Client: My target is the bacterial DNA-binding transcriptional regulator BolA: MTVQQEIQQELACAFAPQLLEVVNESHQHSVPANSETHFKVVLVSERFEGQRKVARHQQVYAVLADQLAGPVHALALHTYTGAEWQARQQAAPASPACHGGSNAAQG

The starting nanobody is: ELQLVESGGGLVQAGGSLTVSCAASGSLSSLDFTGWSRQAPGKERELVAEIDREGEIYYADTVKGRFTISRDNAKNTLYLQMNSLKPEDTAMYYCAAVRLFIKTPDATEYWGQGTQVTVSG

Co-folded model of the target and the binder:
């Protein structure tokens, strides 16, 4: 099982999240190819209700203690309750229809 | 040891504006959280606004739309711009920072001595 898959499994079990995104960002750093050392996590869970982000981040670090003691060097956390996540989506106004965004046919 | 020194507090009339500043003796960008808390006489300290390492900002509902937190990493300075001030905003305002340790469950909190903001009228 990859480190990314371990992180996904551990966080899903511990937080029963409404949304969980785990992204390996190691390629953005000076590390060997296929490294699993730097991750971004977006975690939306009602279990964060009433908790300050400091406490949420400490809980995530505790859940991932094995990965953080091993291969994971950095963890960029974005933690939300369902309400905070919904408010974040509604605070961003709808963009106008996108123009000039055509991708090159190749590439 | 990181030290935080607040300034810019004072007396202001209701509806007025005031900016408080927090000078840090070290890098703010290396901290997991930096922000402002306040304590009015006879009340518990409350978090007002906070910026995390990724640049995401939190505001207490009581100040949303009126207060703006910002951080200047080059100057190691945190700001709180307070507009449309009300008498209930009267409090000692504290700069605070938190460092979490990724390899252990420990945390370190750093607090300034506070700057008084008094809103009359």
């Amino acid at each position: 099982m990859t480190v990314q898959q371990e992180i996904q499994q551990e966080l899903a079990c511990a937080f029963a999240p409404q949304l969980l995104e785990v992204v390996n960002e190691s390629h953005q750093h000076s590390v060997p190819a296929n490294s699993e050392t730097h991750f971004k996590v977006v975690l939306v869970s009602e279990r964060f209700e009433g908790q300050r982000k400091v406490a949420r981040h400490q809980q995530v670090y505790a859940v991932l203690a094995d990965q953080l003691a091993g291969p994971v060097h950095a963890l960029a956390l974005h933690t939300y309750t369902g309400a905070e996540w919904q408010a974040r989506q509604q605070a961003a106004p709808a963009s106008p229809a996108c123009h000039g965004g055509s991708n090159a046919a190749q590439g | 040891e990181l030290q935080l020194v607040e300034s810019g507090g004072g007396l202001v009339q209701a509806g007025g504006s005031l900016t408080v500043s927090c000078a840090a003796s070290g890098s703010l960008s290396s901290l997991d959280f930096t922000g402002w808390s306040r304590q009015a006489p006879g009340k518990e300290r409350e978090l007002v606004a906070e910026i995390d390492r990724e640049g995401e900002i939190y505001y207490a509902d009581t100040v949303k739309g009126r207060f703006t937190i910002s951080r200047d990493n080059a100057k190691n300075t945190l700001y709180l711009q307070m507009n449309s001030l009300k008498p209930e905003d009267t409090a000692m305002y504290y700069c605070a920072a938190v460092r979490l340790f990724i390899k252990t469950p420990d945390a370190t909190e750093y607090w300034g001595q506070g700057t008084q903001v008094t809103v009359s009228g």

How does it sit?

Consultant: All structures and outcomes here come from computation, and none reflects a measured affinity. Numbering runs sequentially along each chain, with no antibody scheme.

In CDR1, Phe33 rests against BolA's helical residues Lys53, Val54 and His57. Framework Leu47 lies against target Arg52, which forms a salt bridge with CDR2's Glu50. Also in CDR2, Glu54 meets the target's strand residues Ala76 and His78, while Glu56 pairs with target Lys53 and Arg88 and hydrogen bonds to His78 and Tyr80.

In CDR3, Val98 touches target Val54, Leu100 lies against target Gln58 and Tyr61, and Ile102 covers target Leu68 and Ala74. Binder Lys103 also contacts that leucine and hydrogen bonds to its backbone.

Client: What happens on mutating the binder's Ile102 to Met?

Consultant: This is expected to enhance affinity, and the design becomes the current lead. Methionine keeps the contacts with target Leu68 and Ala74 and adds Tyr61. Its longer, unbranched chain probably fits this hydrophobic patch well enough to outweigh the loss of binder Lys103's hydrogen bond.

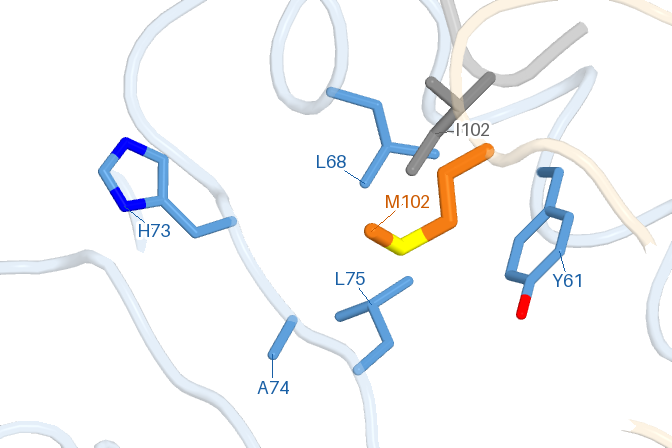
Ile102 to Met near target Tyr61, Leu68 and Ala74, with the old side chain gray, the new one orange and target residues blue. Throughout, dashed lines are the polar contacts of just the one model drawn; the description keeps to bonds found in a majority of the models.

Client: And Glu56 to Tyr?

Consultant: It is computed to be strongly unfavorable. Glutamate forms salt bridges with target Lys53 and Arg88 and a hydrogen bond with Tyr80. The tyrosine design has no reliable placement, plausibly because a bulky neutral ring cannot replace a negative charge between two basic residues.

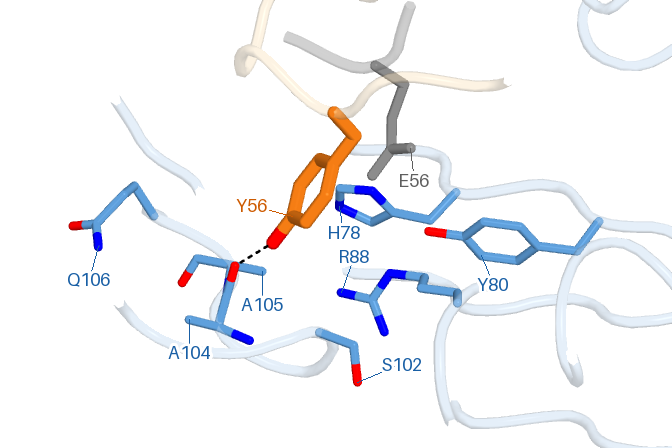
Glu56 to Tyr, with target His78, Tyr80 and Arg88.

Client: How about the same exchange nearby, Glu54 to Tyr?

Consultant: Predicted affinity is essentially unchanged, so the current lead keeps glutamate. Either side chain lies against target Ala76 and His78, which suggests that this contact does not depend on charge.

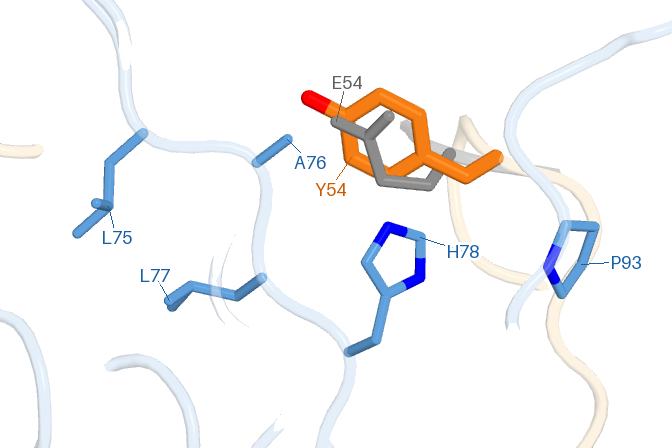
Glu54 to Tyr beside target Ala76 and His78.

Client: In CDR1, what does Asp32 to Leu do?

Consultant: That mutation is expected to reduce affinity sharply. Aspartate only grazes target Tyr61, yet with leucine the complex cannot be modelled with confidence. The contacts do not explain so large an effect.

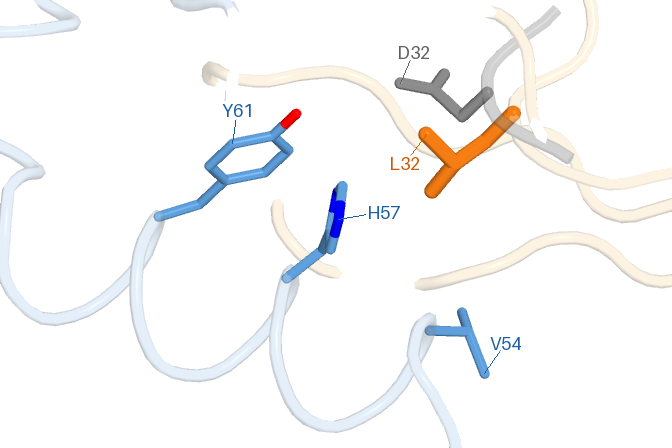
Asp32 to Leu, with target Val54, His57 and Tyr61.

Client: What about Val98 to Ile?

Consultant: The change is computed to be favorable and joins Met102 in the current lead. In the preceding lead, valine no longer holds a steady target contact, whereas isoleucine rests against BolA's Val54. The extra carbon probably closes a small gap between nonpolar surfaces.

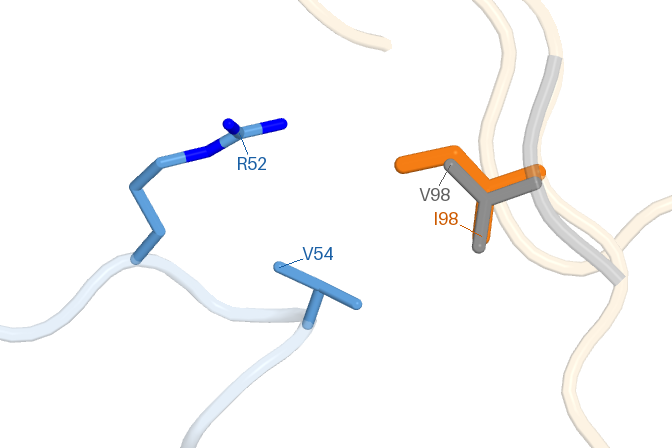
Val98 to Ile near target Arg52 and Val54.

Client: How does Phe33 to Val fare?

Consultant: It is expected to reduce affinity greatly. The phenylalanine ring spans target Lys53, Val54 and His57, and the valine design finds no dependable binding arrangement. Valine is also hydrophobic, but likely too short to cover that stretch of helix.

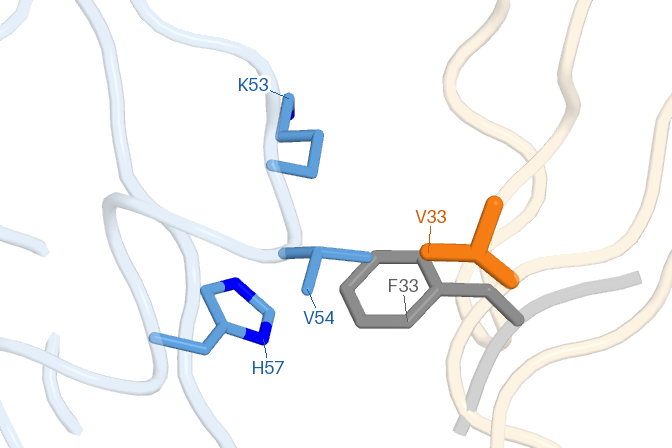
Phe33 to Val, with target Lys53, Val54 and His57.

Client: Suppose we change Met102 to Glu?

Consultant: This design is computed to be highly unfavorable. Methionine contacts target Tyr61, Leu68 and Ala74, while glutamate merely brushes His73, probably because burying a charge on that patch is costly.

The nanobody shifts. Its Lys103 gains hydrogen bonds to the backbone of target Leu68 and Val72, and its Pro105 meets target Gln58. However, binder Asp52 loses a salt bridge to target Lys53, binder Glu54 leaves target Ala76, and binder Leu100 leaves target Tyr61.

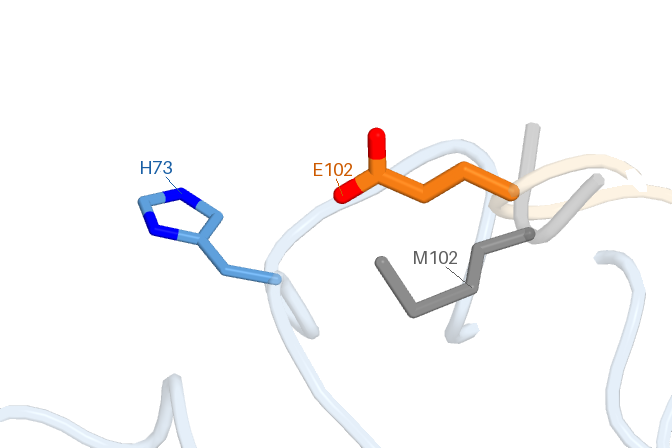
Met102 to Glu near target His73, with the old binder laid onto the new pose.

Client: What is the result for Asp32 to Glu?

Consultant: It is expected to reduce affinity. Where aspartate hardly reaches target Tyr61, glutamate lies against it and hydrogen bonds to both Tyr61 and His57. Meanwhile, binder Asp52 loses its salt bridge to target Lys53, and binder Glu56 its packing against target Tyr80. The local gain seems to cost more in CDR2 than it is worth.

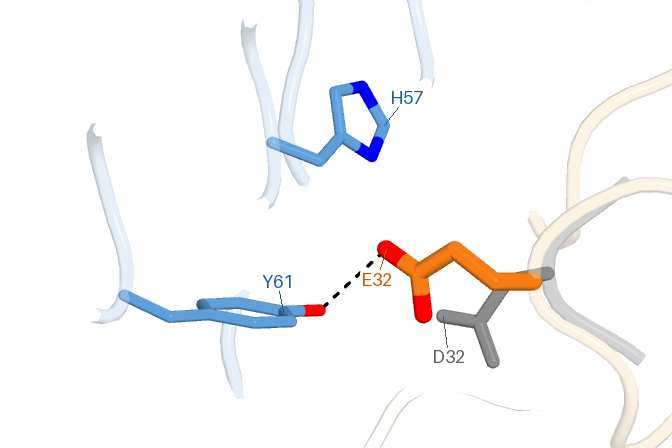
Asp32 to Glu beside target His57 and Tyr61.

Client: And Pro105 to Gly, in CDR3?

Consultant: Glycine is expected to enhance affinity and is carried forward. Proline only skims target Gln58, whereas glycine hydrogen bonds to it through the binder's backbone. Removing the proline ring frees an amide NH and loosens the loop, either of which could allow that bond.

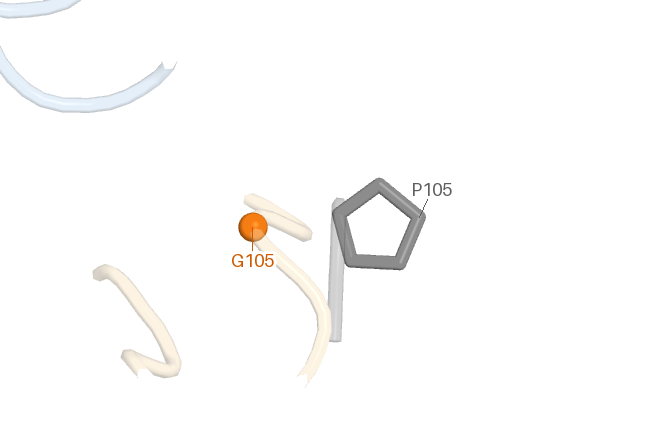
Pro105 to Gly, with no target residue close enough to be drawn.

Client: What does Leu100 to Trp give?

Consultant: A design computed to be very unfavorable. In the current lead, leucine nestles against target Val54, Gln58 and Tyr61. With tryptophan, no trustworthy pose emerges, so crowding of the helix by the large ring is only a possible explanation.

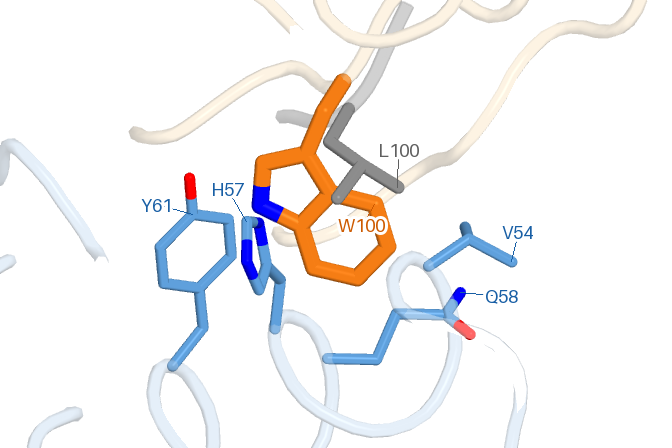
Leu100 to Trp laid onto the earlier design's pose, with target Val54, His57, Gln58 and Tyr61.

Client: How about Gly105 to Ala?

Consultant: This is computed to be favorable, and the current lead now takes Ala105. The backbone hydrogen bond to target Gln58 remains, and alanine adds packing against Gln58 and Ala62. Binder Leu100 also gains contact with target His57. The methyl group probably fills a shallow space on the helix and may steady the loop.

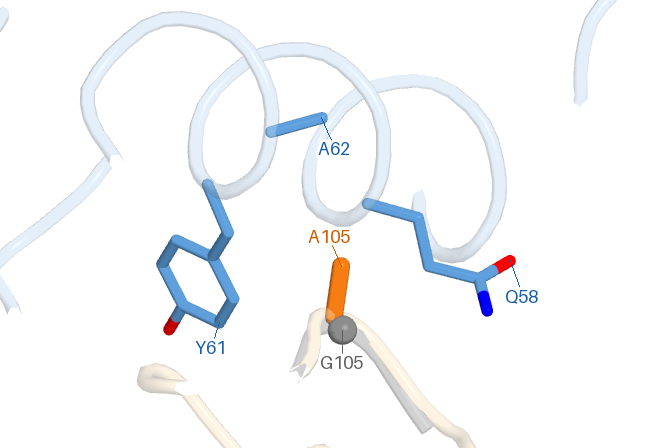
Gly105 to Ala near target Gln58, Tyr61 and Ala62.

Client: What if we mutate Met102 to Phe?

Consultant: That is expected to reduce affinity substantially. Phenylalanine retains methionine's contacts with target Tyr61, Leu68, His73 and Ala74 and even adds Val72, so the contacts alone do not account for the result. A rigid ring may fit this patch less comfortably than a flexible chain.

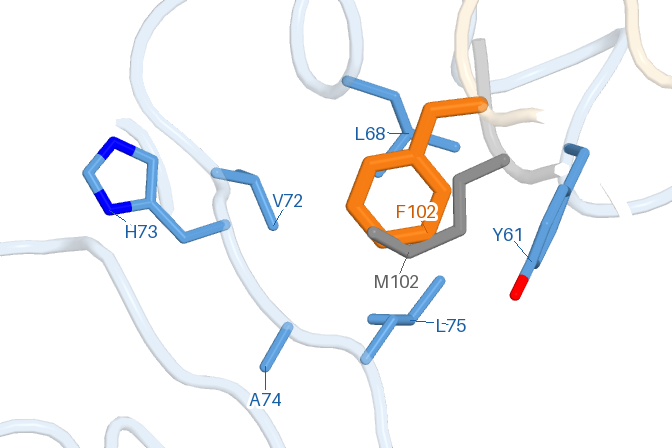
Met102 to Phe among target Tyr61, Leu68, Val72, His73 and Ala74.

Client: And Ala105 to Leu?

Consultant: Leucine here is computed to be unfavorable. It keeps contact with target Ala62 and reaches Tyr61, but gives up the hydrogen bond and packing with Gln58. The binder moves, its Glu56 losing the bond to target His78 and its Leu100 the contact with target His57. The larger side chain appears to push the loop out of position.

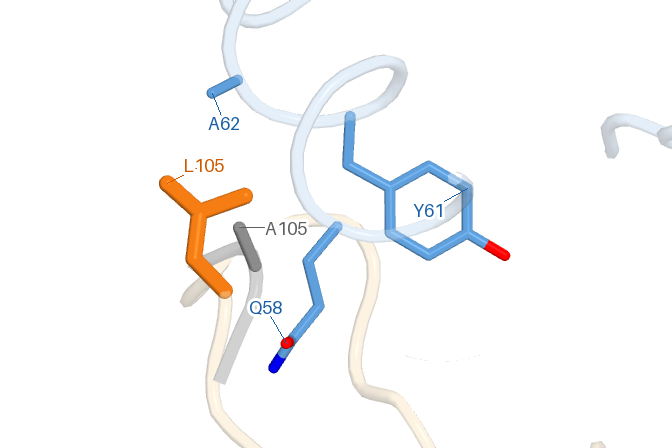
Ala105 to Leu, with target Gln58, Tyr61 and Ala62.

Client: How does Lys103 to Trp compare with the current lead?

Consultant: It is expected to reduce affinity. Lysine has only a glancing contact with target Leu68, and tryptophan finds no lasting partner while the pose shifts. The added bulk may disturb the loop without offering anything in return.

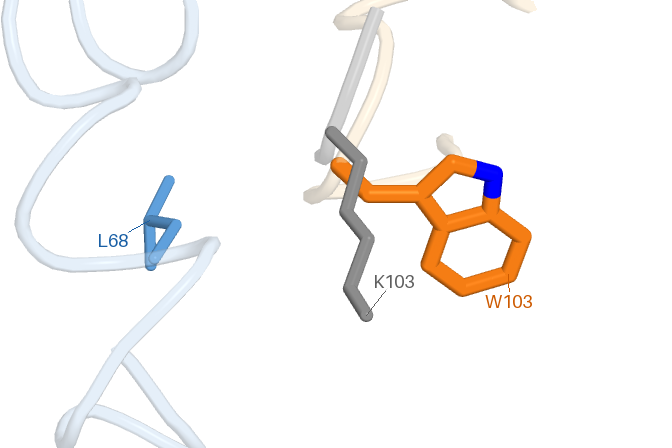
Lys103 to Trp near target Leu68.

Client: What about Leu100 to Tyr?

Consultant: The mutation is computed to be strongly unfavorable. Leucine sits against target His57, Gln58 and Tyr61, while the tyrosine design cannot be placed reliably. Together with the tryptophan result, this suggests a space suited to a compact aliphatic side chain.

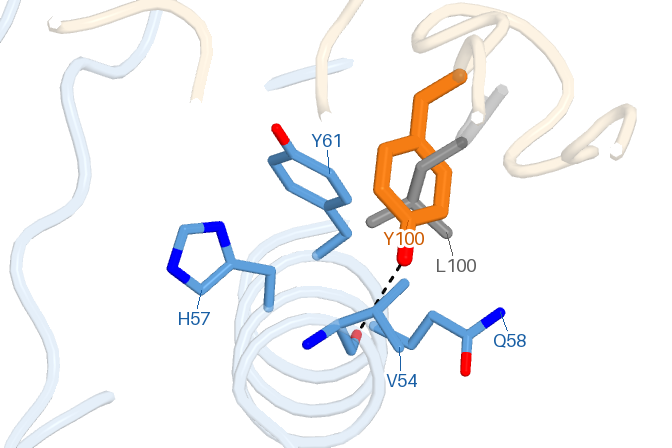
Leu100 to Tyr, with target Val54, His57, Gln58 and Tyr61.

Client: And Asp106 to Ala?

Consultant: It is computed to be about neutral, and aspartate stays. Both residues make only marginal contact with target Gln58, so this side chain probably contributes little to the interface.

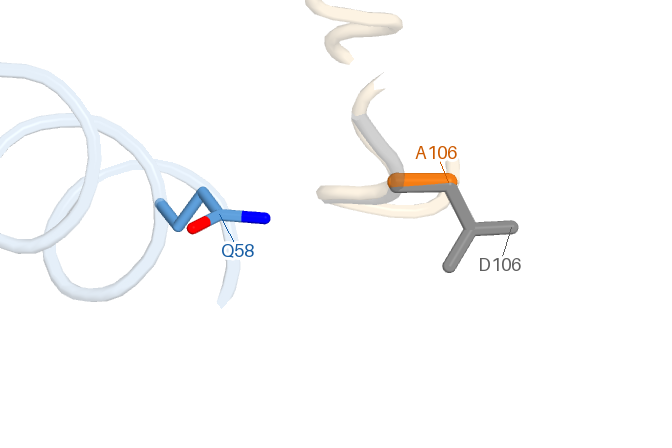
Asp106 to Ala near target Gln58.

Client: Which design is best overall?

Consultant: The one carrying Ile102 to Met, Val98 to Ile and Pro105 to Ala, the last by way of glycine. Together they are expected to enhance affinity greatly over the start, and the interface is predicted with confidence.

Its sequence is: ELQLVESGGGLVQAGGSLTVSCAASGSLSSLDFTGWSRQAPGKERELVAEIDREGEIYYADTVKGRFTISRDNAKNTLYLQMNSLKPEDTAMYYCAAIRLFMKTADATEYWGQGTQVTVSG

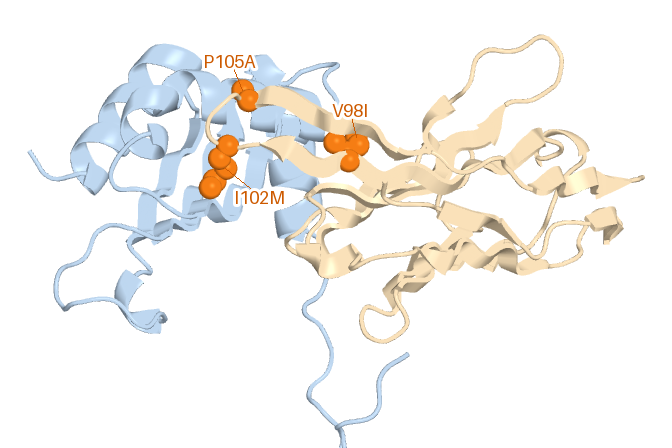
The whole final complex, with BolA pale blue, the nanobody pale orange and the side chains that differ from the start as orange spheres.

Client: So what does BolA want from a binder?

Consultant: The predictions favor an acidic CDR2 alongside closely fitted hydrophobic contacts. Binder Glu50, Asp52 and Glu56 meet the target's basic Arg52, Lys53 and Arg88, although only Glu56 is tested directly. Against the target helix, they favor the binder's broad Phe33 ring, aliphatic Ile98 and Leu100, and a small Ala105 whose backbone can bond to target Gln58. Flexible Met102 suits the patch around target Tyr61, Leu68 and Ala74.

On the binder, they argue against tyrosine at 56, a small residue at 33, large aromatics at 100 or 103, a negative charge or rigid ring at 102, and bulk at 105. Asp32 is best kept despite its slight contact, while positions 54 and 106 tolerate the mutations tried. Added contacts are not enough on their own: the favored mutations are modest changes of shape that leave the salt bridges in place.